User: The target is a protein-tyrosine-phosphatase from Actinomycetaceae: MTESATPAAYPGAGVVRALAERPRILVVCTGNICRSPMGEIVLRQRLREAGIDIAVASAGVSNEESGNPIYPPAQRTLTEHGYDLPDHHRAHRVTSDELENAGLILAMTTGHARAVRRLCRSLSLSLTNIHLWTEFALPEVGIAPEGVFGHGGVLSDDAGRASGRQHSSDFYYSSGEYDVPDPWGGSAREFEATLACVEAGSERLVELLRGNLPAAR

The starting design is a 68-residue minibinder: MRLRDPEAYGFFRKSRESYRKYVGTEDEEEWLRSFNESLDAFVKDEEDKRIIRREIERAVEELRRLRR

This is the structural model for those sequences.
């Protein structure tokens, strides 16, 4: 009988363990036409360049854009920055299989994280692999040890109960402090800002994995 | 305004919500380019495209006049 090892504690240790077991990342936004495919494409390319064999996919919490391509301004921004576009992107609503098989689920906003939580709860799935993209992109947020809803996460029950907030989001939906900026309906400037956030998160996540993920032997 | 494809209303509504931020700014021309490209990609019915383009262009022009 094999005893489990106690790994060294460091920011993101839980993420590394989960991806070692299930080497799949699922990136989630609303319609799967802007933020989540941008995250998927950038992260996949960065992982490939680092020699890290982890699959990346993206999905939406809504079916409102199902079948649609990546939003054309997002495509242009990605190609202008040297990213290869997939041949076959079709927007889709996240599936139960995708949720079950992901070692890491990256939500682009707190709203997306809550929508994924509702789906995971309805399927009796763990919530500990649900994280915000900004836990990686923004050093001040930090990687939640047990996922964004767990102890120490910005969306934990303890954090929400201590704050008492239930109304403050009315004026901050478009630019929430924990959210990847929504570029939809904007100009190139908005898409550049979104891409910058996506690149920062991808860089940090790849750095975490490269430094801690066991090499194949 | 009547669109043949109900899904085109979503595109129109979102475009109507955003244009005011960009009209009269340095970003206006690029916003209009992105709008037209996305309209062509996401709205399939040609009559719906024409209607949406016309309504947004009219709104942009009206706002330009008010801001002069």
């Amino acid at each position: 009988m094999t005893e489990s090892a106690t790994p060294a504690a460091y920011p993101g240790a839980g993420v590394v363990r989960a991806l070692a077991e299930r080497p799949r990342i699922l990136v989630v936004c609303t319609g799967n036409i802007c933020r989540s495919p941008m995250g998927e494409i950038v992260l996949r390319q960065r992982l490939r360049e680092a020699g890290i064999d982890i699959a990346v996919a993206s999905a939406g919490v809504s079916n409102e854009e199902s079948g649609n391509p990546i939003y054309p301004p997002a495509q242009r921004t990605l190609t202008e920055h040297g990213y290869d576009l997939p041949d076959h992107h079709r927007a889709h609503r996240v599936t139960s299989d995708e949720l079950e098989n992901a070692g890491l689920i990256l939500a682009m906003t707190t709203g997306h994280a809550r929508a994924v939580r509702r789906l995971c709860r309805s399927l009796s799935l763990s919530l500990t692999n649900i994280h915000l993209w900004t836990e990686f992109a923004l050093p001040e947020v930090g990687i939640a040890p047990e996922g964004v809803f767990g102890h120490g996460g910005v969306l934990s029950d303890d954090a929400g109960r201590a704050s008492g907030r239930q109304h403050s989001s009315d004026f901050y939906y478009s630019s929430g402090e924990y959210d990847v900026p929504d570029p939809w309906g904007g100009s190139a400037r908005e898409f550049e800002a979104t891409l910058a956030c996506v690149e920062a998160g991808s860089e940090r996540l790849v750095e975490l994995l490269r430094g801690n993920l066991p090499a194949a032997r | 305004m009547r669109l043949r494809d109900p899904e085109a209303y979503g595109f129109f509504r979102k475009s109507r919500e955003s244009y005011r931020k960009y009209v009269g700014t340095e970003d206006e021309e690029e916003w209009l380019r992105s709008f037209n490209e996305s309209l062509d990609a996401f709205v399939k019915d040609e009559e719906d495209k024409r209607i949406i383009r016309r309504e947004i262009e009219r709104a942009v022009e009206e706002l330009r006049r008010l801001r002069r």

How does it sit on the target?

Expert: It has no reliable placement, so its contacts cannot be assigned. All structures and binding effects here are computed, not measured. Each trial is built on, and compared with, the best design so far, called the reference.

User: What does F42V do to the binder?

Expert: F42 lies in helix 2, with no known partners. Computed binding goes down. Valine offers less nonpolar surface and suits a helix less well, but this variant's placement is also uncertain, so either explanation is tentative.

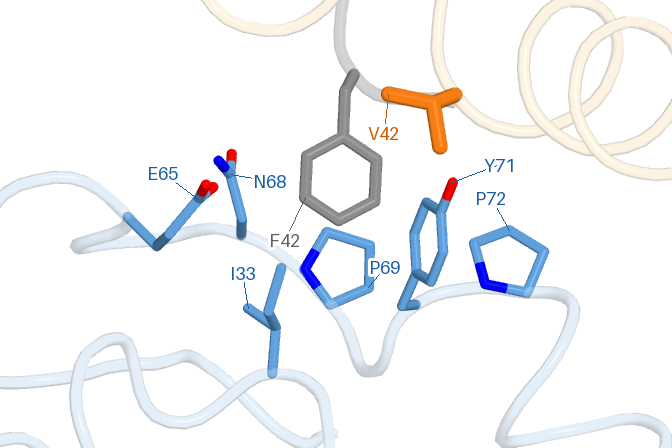
F42V, with the old side chain in gray, the new one in orange, and target residues including I33, Y71 and P72 in blue. In every panel, a dashed line is a polar contact in that particular model; only those that persist from model to model count as bonds in the text.

User: And E26Q/F42P?

Expert: These alter a binder loop and helix 2, where contacts are undefined. The pair is predicted to destabilize the complex. No dependable pose emerges. Proline may disrupt the helix, though its effect cannot be separated from that of E26Q.

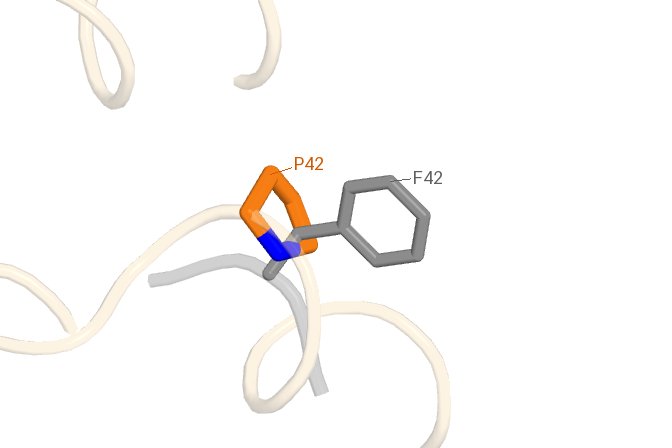
F42P, with the old binder laid onto the new pose and no target residue near enough to draw.

User: What about E37M?

Expert: Binder E37 is in helix 2, its partners likewise unknown. With methionine, computed binding goes down. Losing the negative charge could matter, but there is no trustworthy structure to show why.

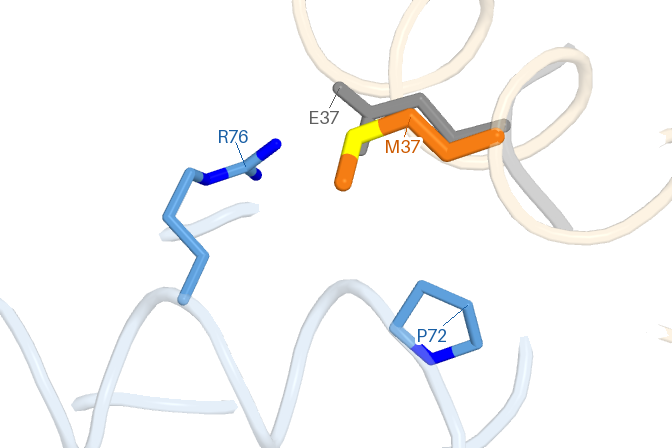
E37M beside target P72 and R76.

User: How does S18Q/S38F fare?

Expert: It enlarges a serine in each of binder helices 1 and 2, neither with assignable contacts. The modelled interface deteriorates. The placement stays unresolved, so crowding at either site is only a guess.

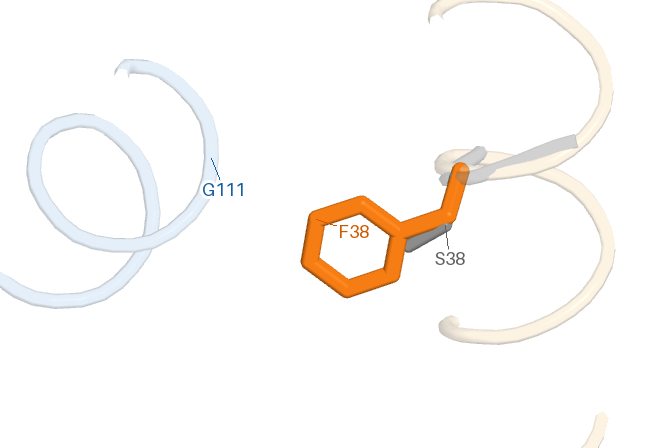
S38F near target G111, with the old binder laid onto the new pose.

User: What happens with D27Q/R33E?

Expert: In binder helix 2, this removes one charge and reverses another, again without known partners. Together they are predicted to destabilize the complex. There is no reliable pose to explain it, and the start remains the reference.

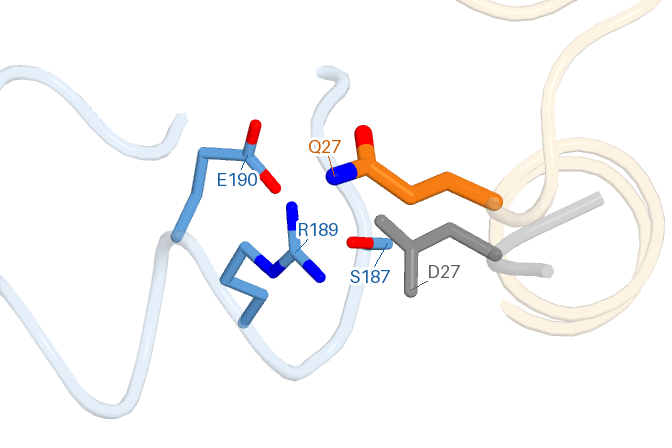
D27Q with target S187, R189 and E190.

User: And E7K?

Expert: This reverses a charge in binder helix 1, where E7 has no defined contacts. Computed binding goes up sharply, and E7K is carried forward. The binder now has a credible pose, with K7 just brushing target N63, E64 and S66. Such light contact suggests an electrostatic effect: lysine probably suits the acidic loop bearing target E64 and E65 better than glutamate does.

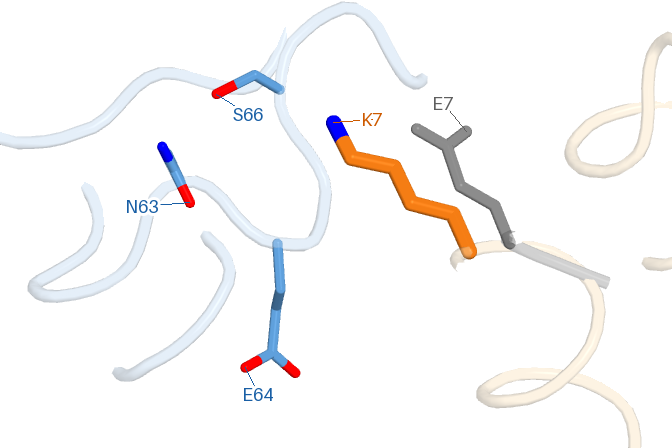
E7K with target N63, E64 and S66.

User: What does Y22N do?

Expert: Binder Y22, in helix 1, rests against target G186, S187 and E190, hydrogen bonding to E190 and the S187 backbone. The modelled interface improves greatly, making E7K/Y22N the reference. N22 hydrogen bonds to the backbone of target G185. Binder S18 loses its own bond to that backbone, and binder K21 and E30 lose salt bridges to target E190 and R76, respectively. A compact amide may fit this glycine-rich loop better, but the contacts alone do not explain the gain.

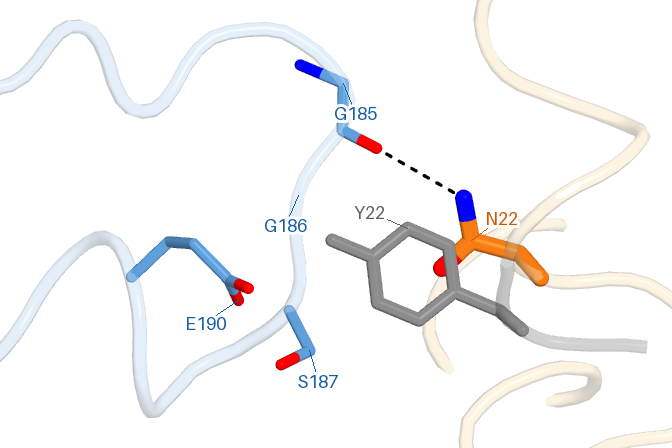
Y22N with target G185, G186, S187 and E190.

User: How about S34W?

Expert: Binder S34, in helix 2, touches target P73 and hydrogen bonds to R76. The substitution is predicted to destabilize the complex severely. Tryptophan reaches target P73, R76, S187, A188 and F191, but the hydrogen bond disappears, as does the packing of binder E30 on target S187 and binder R33 on target R76. The bulky ring probably displaces its neighbours while removing a useful polar partner.

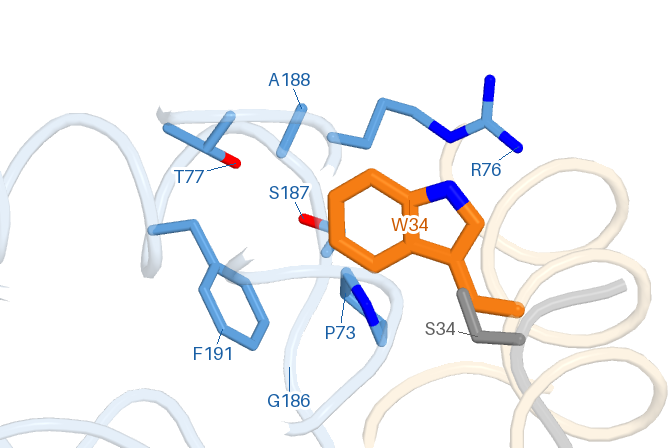
S34W among target P73, R76, S187, A188 and F191.

User: And K14W?

Expert: From helix 1, binder K14 forms salt bridges with target E64 and E65 and lies against W184. Computed binding goes down steeply. The binder no longer has a reliable placement, probably because tryptophan cannot replace the charge pairing with the acidic loop.

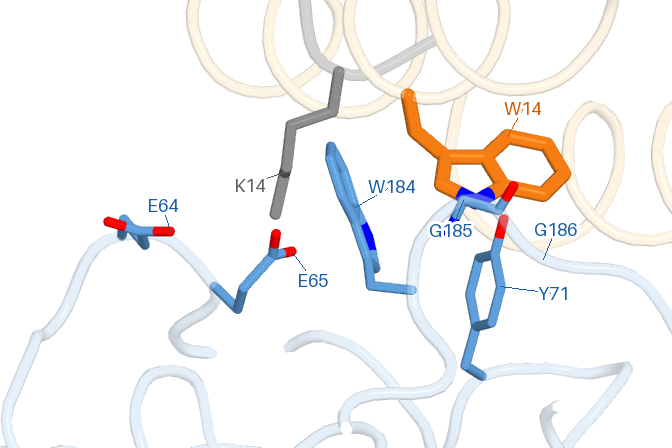
K14W with target E64, E65, Y71 and W184.

User: What comes of F11D?

Expert: Binder F11, also in helix 1, packs against target W184. The modelled interface deteriorates badly, and the pose becomes uncertain. Aspartate likely costs twice, removing aromatic packing and bringing negative charge near target E65.

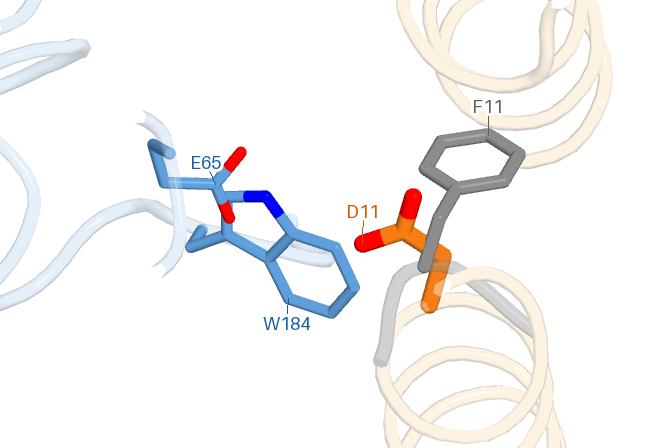
F11D beside target E65 and W184.

User: What about S38V?

Expert: Binder S38, in helix 2, sits against target Y71 and P72. With valine, computed binding goes down by a large margin. V38 keeps those contacts and adds target P73, but binder S34 stops packing on P73 and binder R33 on target R76. The helix seems to lie so close here that even a modest branched side chain disturbs its seating.

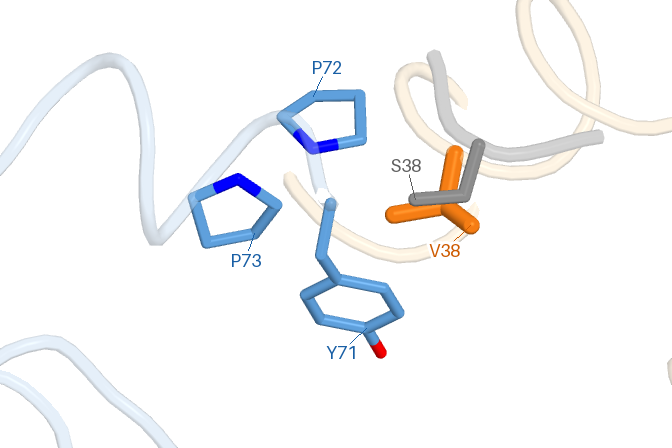
S38V with target Y71, P72 and P73.

User: How does S34N/F42Y compare?

Expert: Binder S34 contacts target P73 and hydrogen bonds to R76, while binder F42 nestles among target I33, N68, P69, Y71 and P72. The pair is predicted to stabilize the complex, so the reference becomes E7K/Y22N/S34N/F42Y. N34 preserves serine's interactions, and Y42 keeps the ring's packing while adding hydrogen bonds to the backbone of target P69 and Y71. Those bonds are a plausible contribution, but this trial cannot divide the credit between the substitutions.

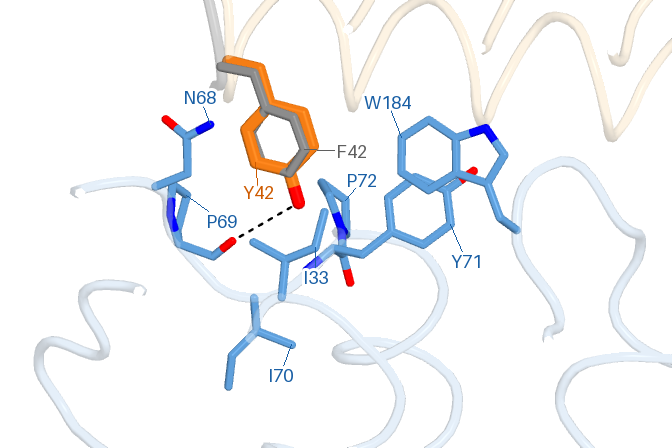
F42Y among target I33, N68, P69, Y71 and P72.

User: And Y42E?

Expert: Binder Y42 has the packing and backbone bonds just described. Glutamate makes the modelled interface deteriorate sharply. No convincing pose remains, presumably because a carboxylate is costly to bury against this largely nonpolar patch.

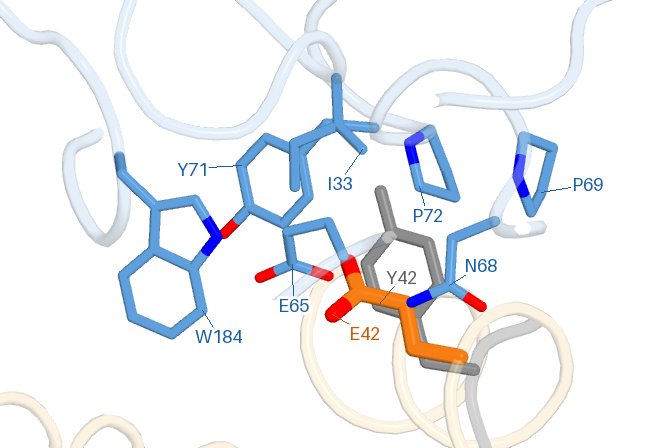
Y42E with target I33, E65, P69, Y71 and P72.

User: What does N22S/N34L do?

Expert: Binder N22 hydrogen bonds to the target G185 backbone, and binder N34 touches target P73 and bonds to R76. Computed binding goes down heavily. S22 only grazes G185, L34 keeps P73 without bonding to R76, and binder S38 loses contact with target P72. The missing hydrogen bonds are a likely cause, although either substitution could dominate.

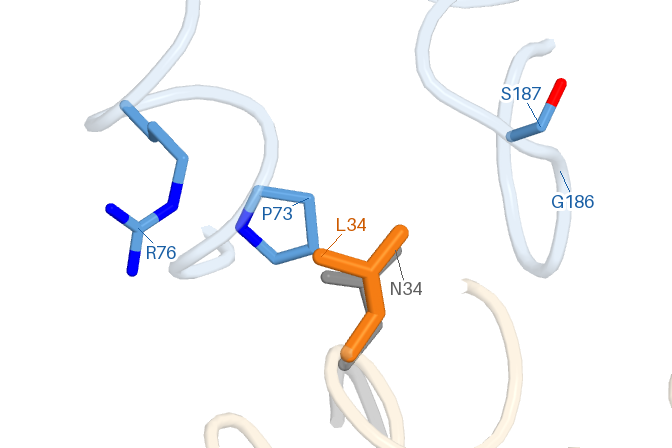
N34L with target P73, R76, G186 and S187.

User: How about Y42M?

Expert: Binder Y42 covers target I33, N68, P69, Y71 and P72, bonding to the backbone there. Computed binding is about unchanged, and the reference keeps tyrosine. Methionine packs on the same residues and makes a backbone hydrogen bond with target N68. Filling this patch with a large, uncharged side chain appears to matter more than tyrosine's particular bonds.

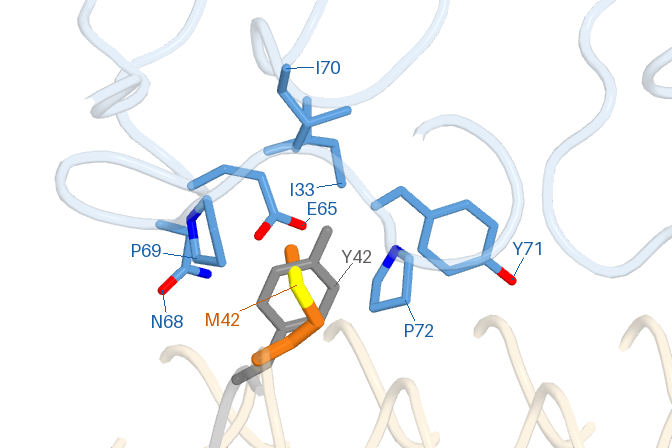
Y42M among target I33, N68, P69, Y71 and P72.

User: And R33Q?

Expert: Binder R33, in helix 2, holds its positive charge close to that of target R76. The modelled interface neither improves nor deteriorates appreciably, so R33 stays. Glutamine makes only glancing contact with R76. The apparent repulsion probably costs little, perhaps because solvent screens it.

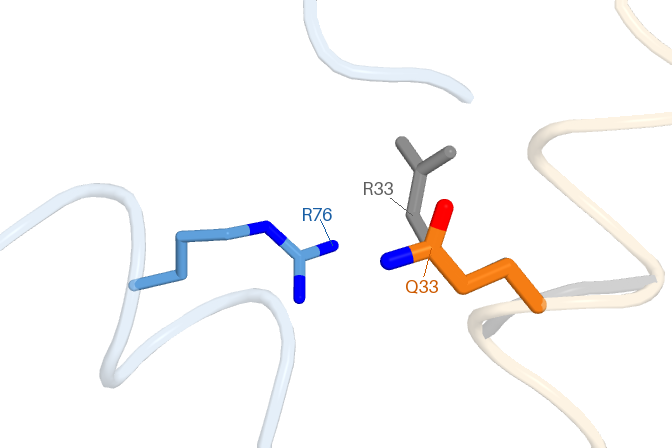
R33Q beside target R76.

User: What happens with L32Y?

Expert: Binder L32, in helix 2, has no consistent contact with the target. Computed binding holds roughly level, and the substitution is not kept. Tyrosine finds no lasting partner either, suggesting that this position lies outside the interface.

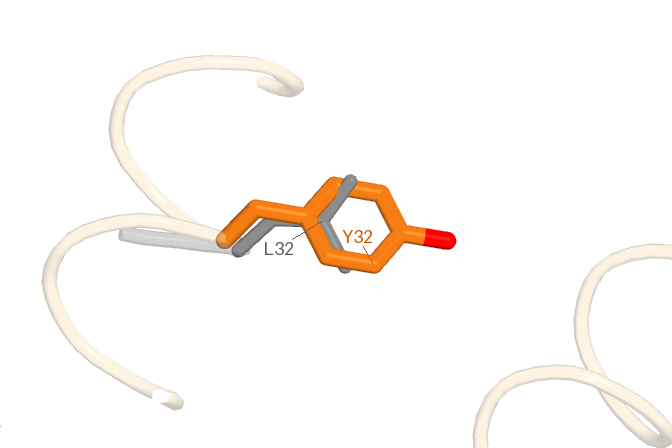
L32Y, with no target residue near enough to draw.

User: What about R33E alone?

Expert: This reverses the charge of binder R33 next to target R76. The predicted stability of the complex stays about the same, and the reference stands. E33 forms no steady contact, although binder E37 gains packing on target P72. Opposite charges evidently need not pair just because they are near. This hints that D27Q caused the loss with D27Q/R33E, but the backgrounds differ.

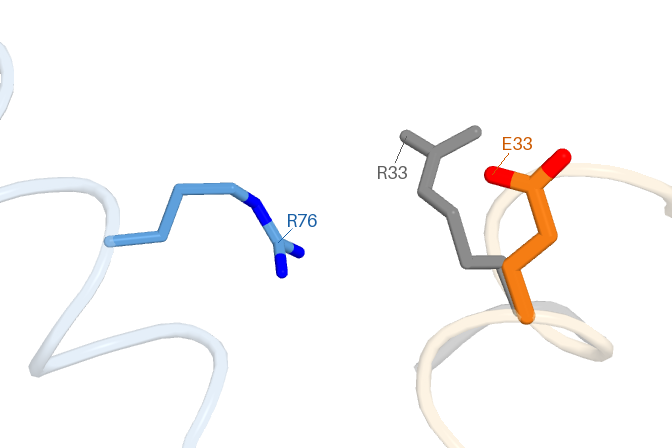
R33E beside target R76.

User: Which design ranks highest overall?

Expert: E7K/Y22N/S34N/F42Y, whose computed binding is far above that of the start and whose interface is predicted with confidence. Its sequence is: MRLRDPKAYGFFRKSRESYRKNVGTEDEEEWLRNFNESLDAYVKDEEDKRIIRREIERAVEELRRLRR

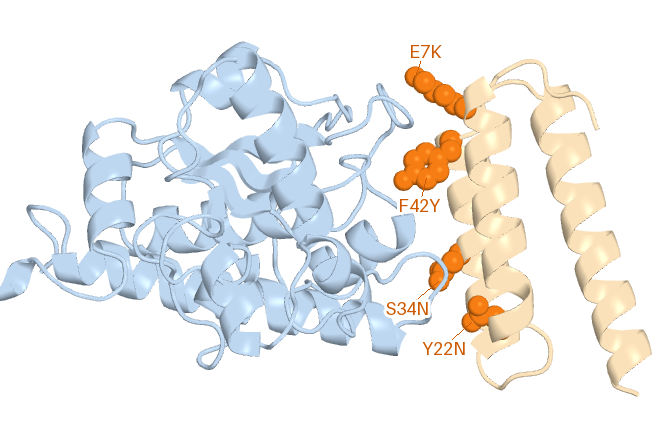
The whole final complex, with the target in pale blue, the binder in pale orange, and side chains that differ from the start as orange spheres.

User: What does this target want from a binder?

Expert: On binder helix 1, the predictions favor positive charge at positions 7 and 14, facing the target loop around E64 and E65, and an aromatic side chain at 11 against target W184. At binder position 22 they prefer a compact asparagine that bonds to the target G185 backbone, with binder S18 packing nearby.

On binder helix 2, they favor a small polar residue at 34 that can hydrogen bond to target R76, serine at 38 against target Y71 and P72, and tyrosine or methionine at 42 on the patch around target I33, P69 and Y71. Binder D27 and E37 form salt bridges with target R189 and R76, respectively, and binder E30 bonds to the target A188 backbone, though the evidence that these acids are needed is less direct. Binder positions 32 and 33 tolerate the single substitutions tried.

The predictions disfavor acidic residues at binder positions 7, 11 and 42, loss of the lysine at 14, large rings at 22 or 34, and added bulk at 38. Touching more of the target does not by itself raise computed binding: the favored side chains match the local charge and leave their neighbours room to settle.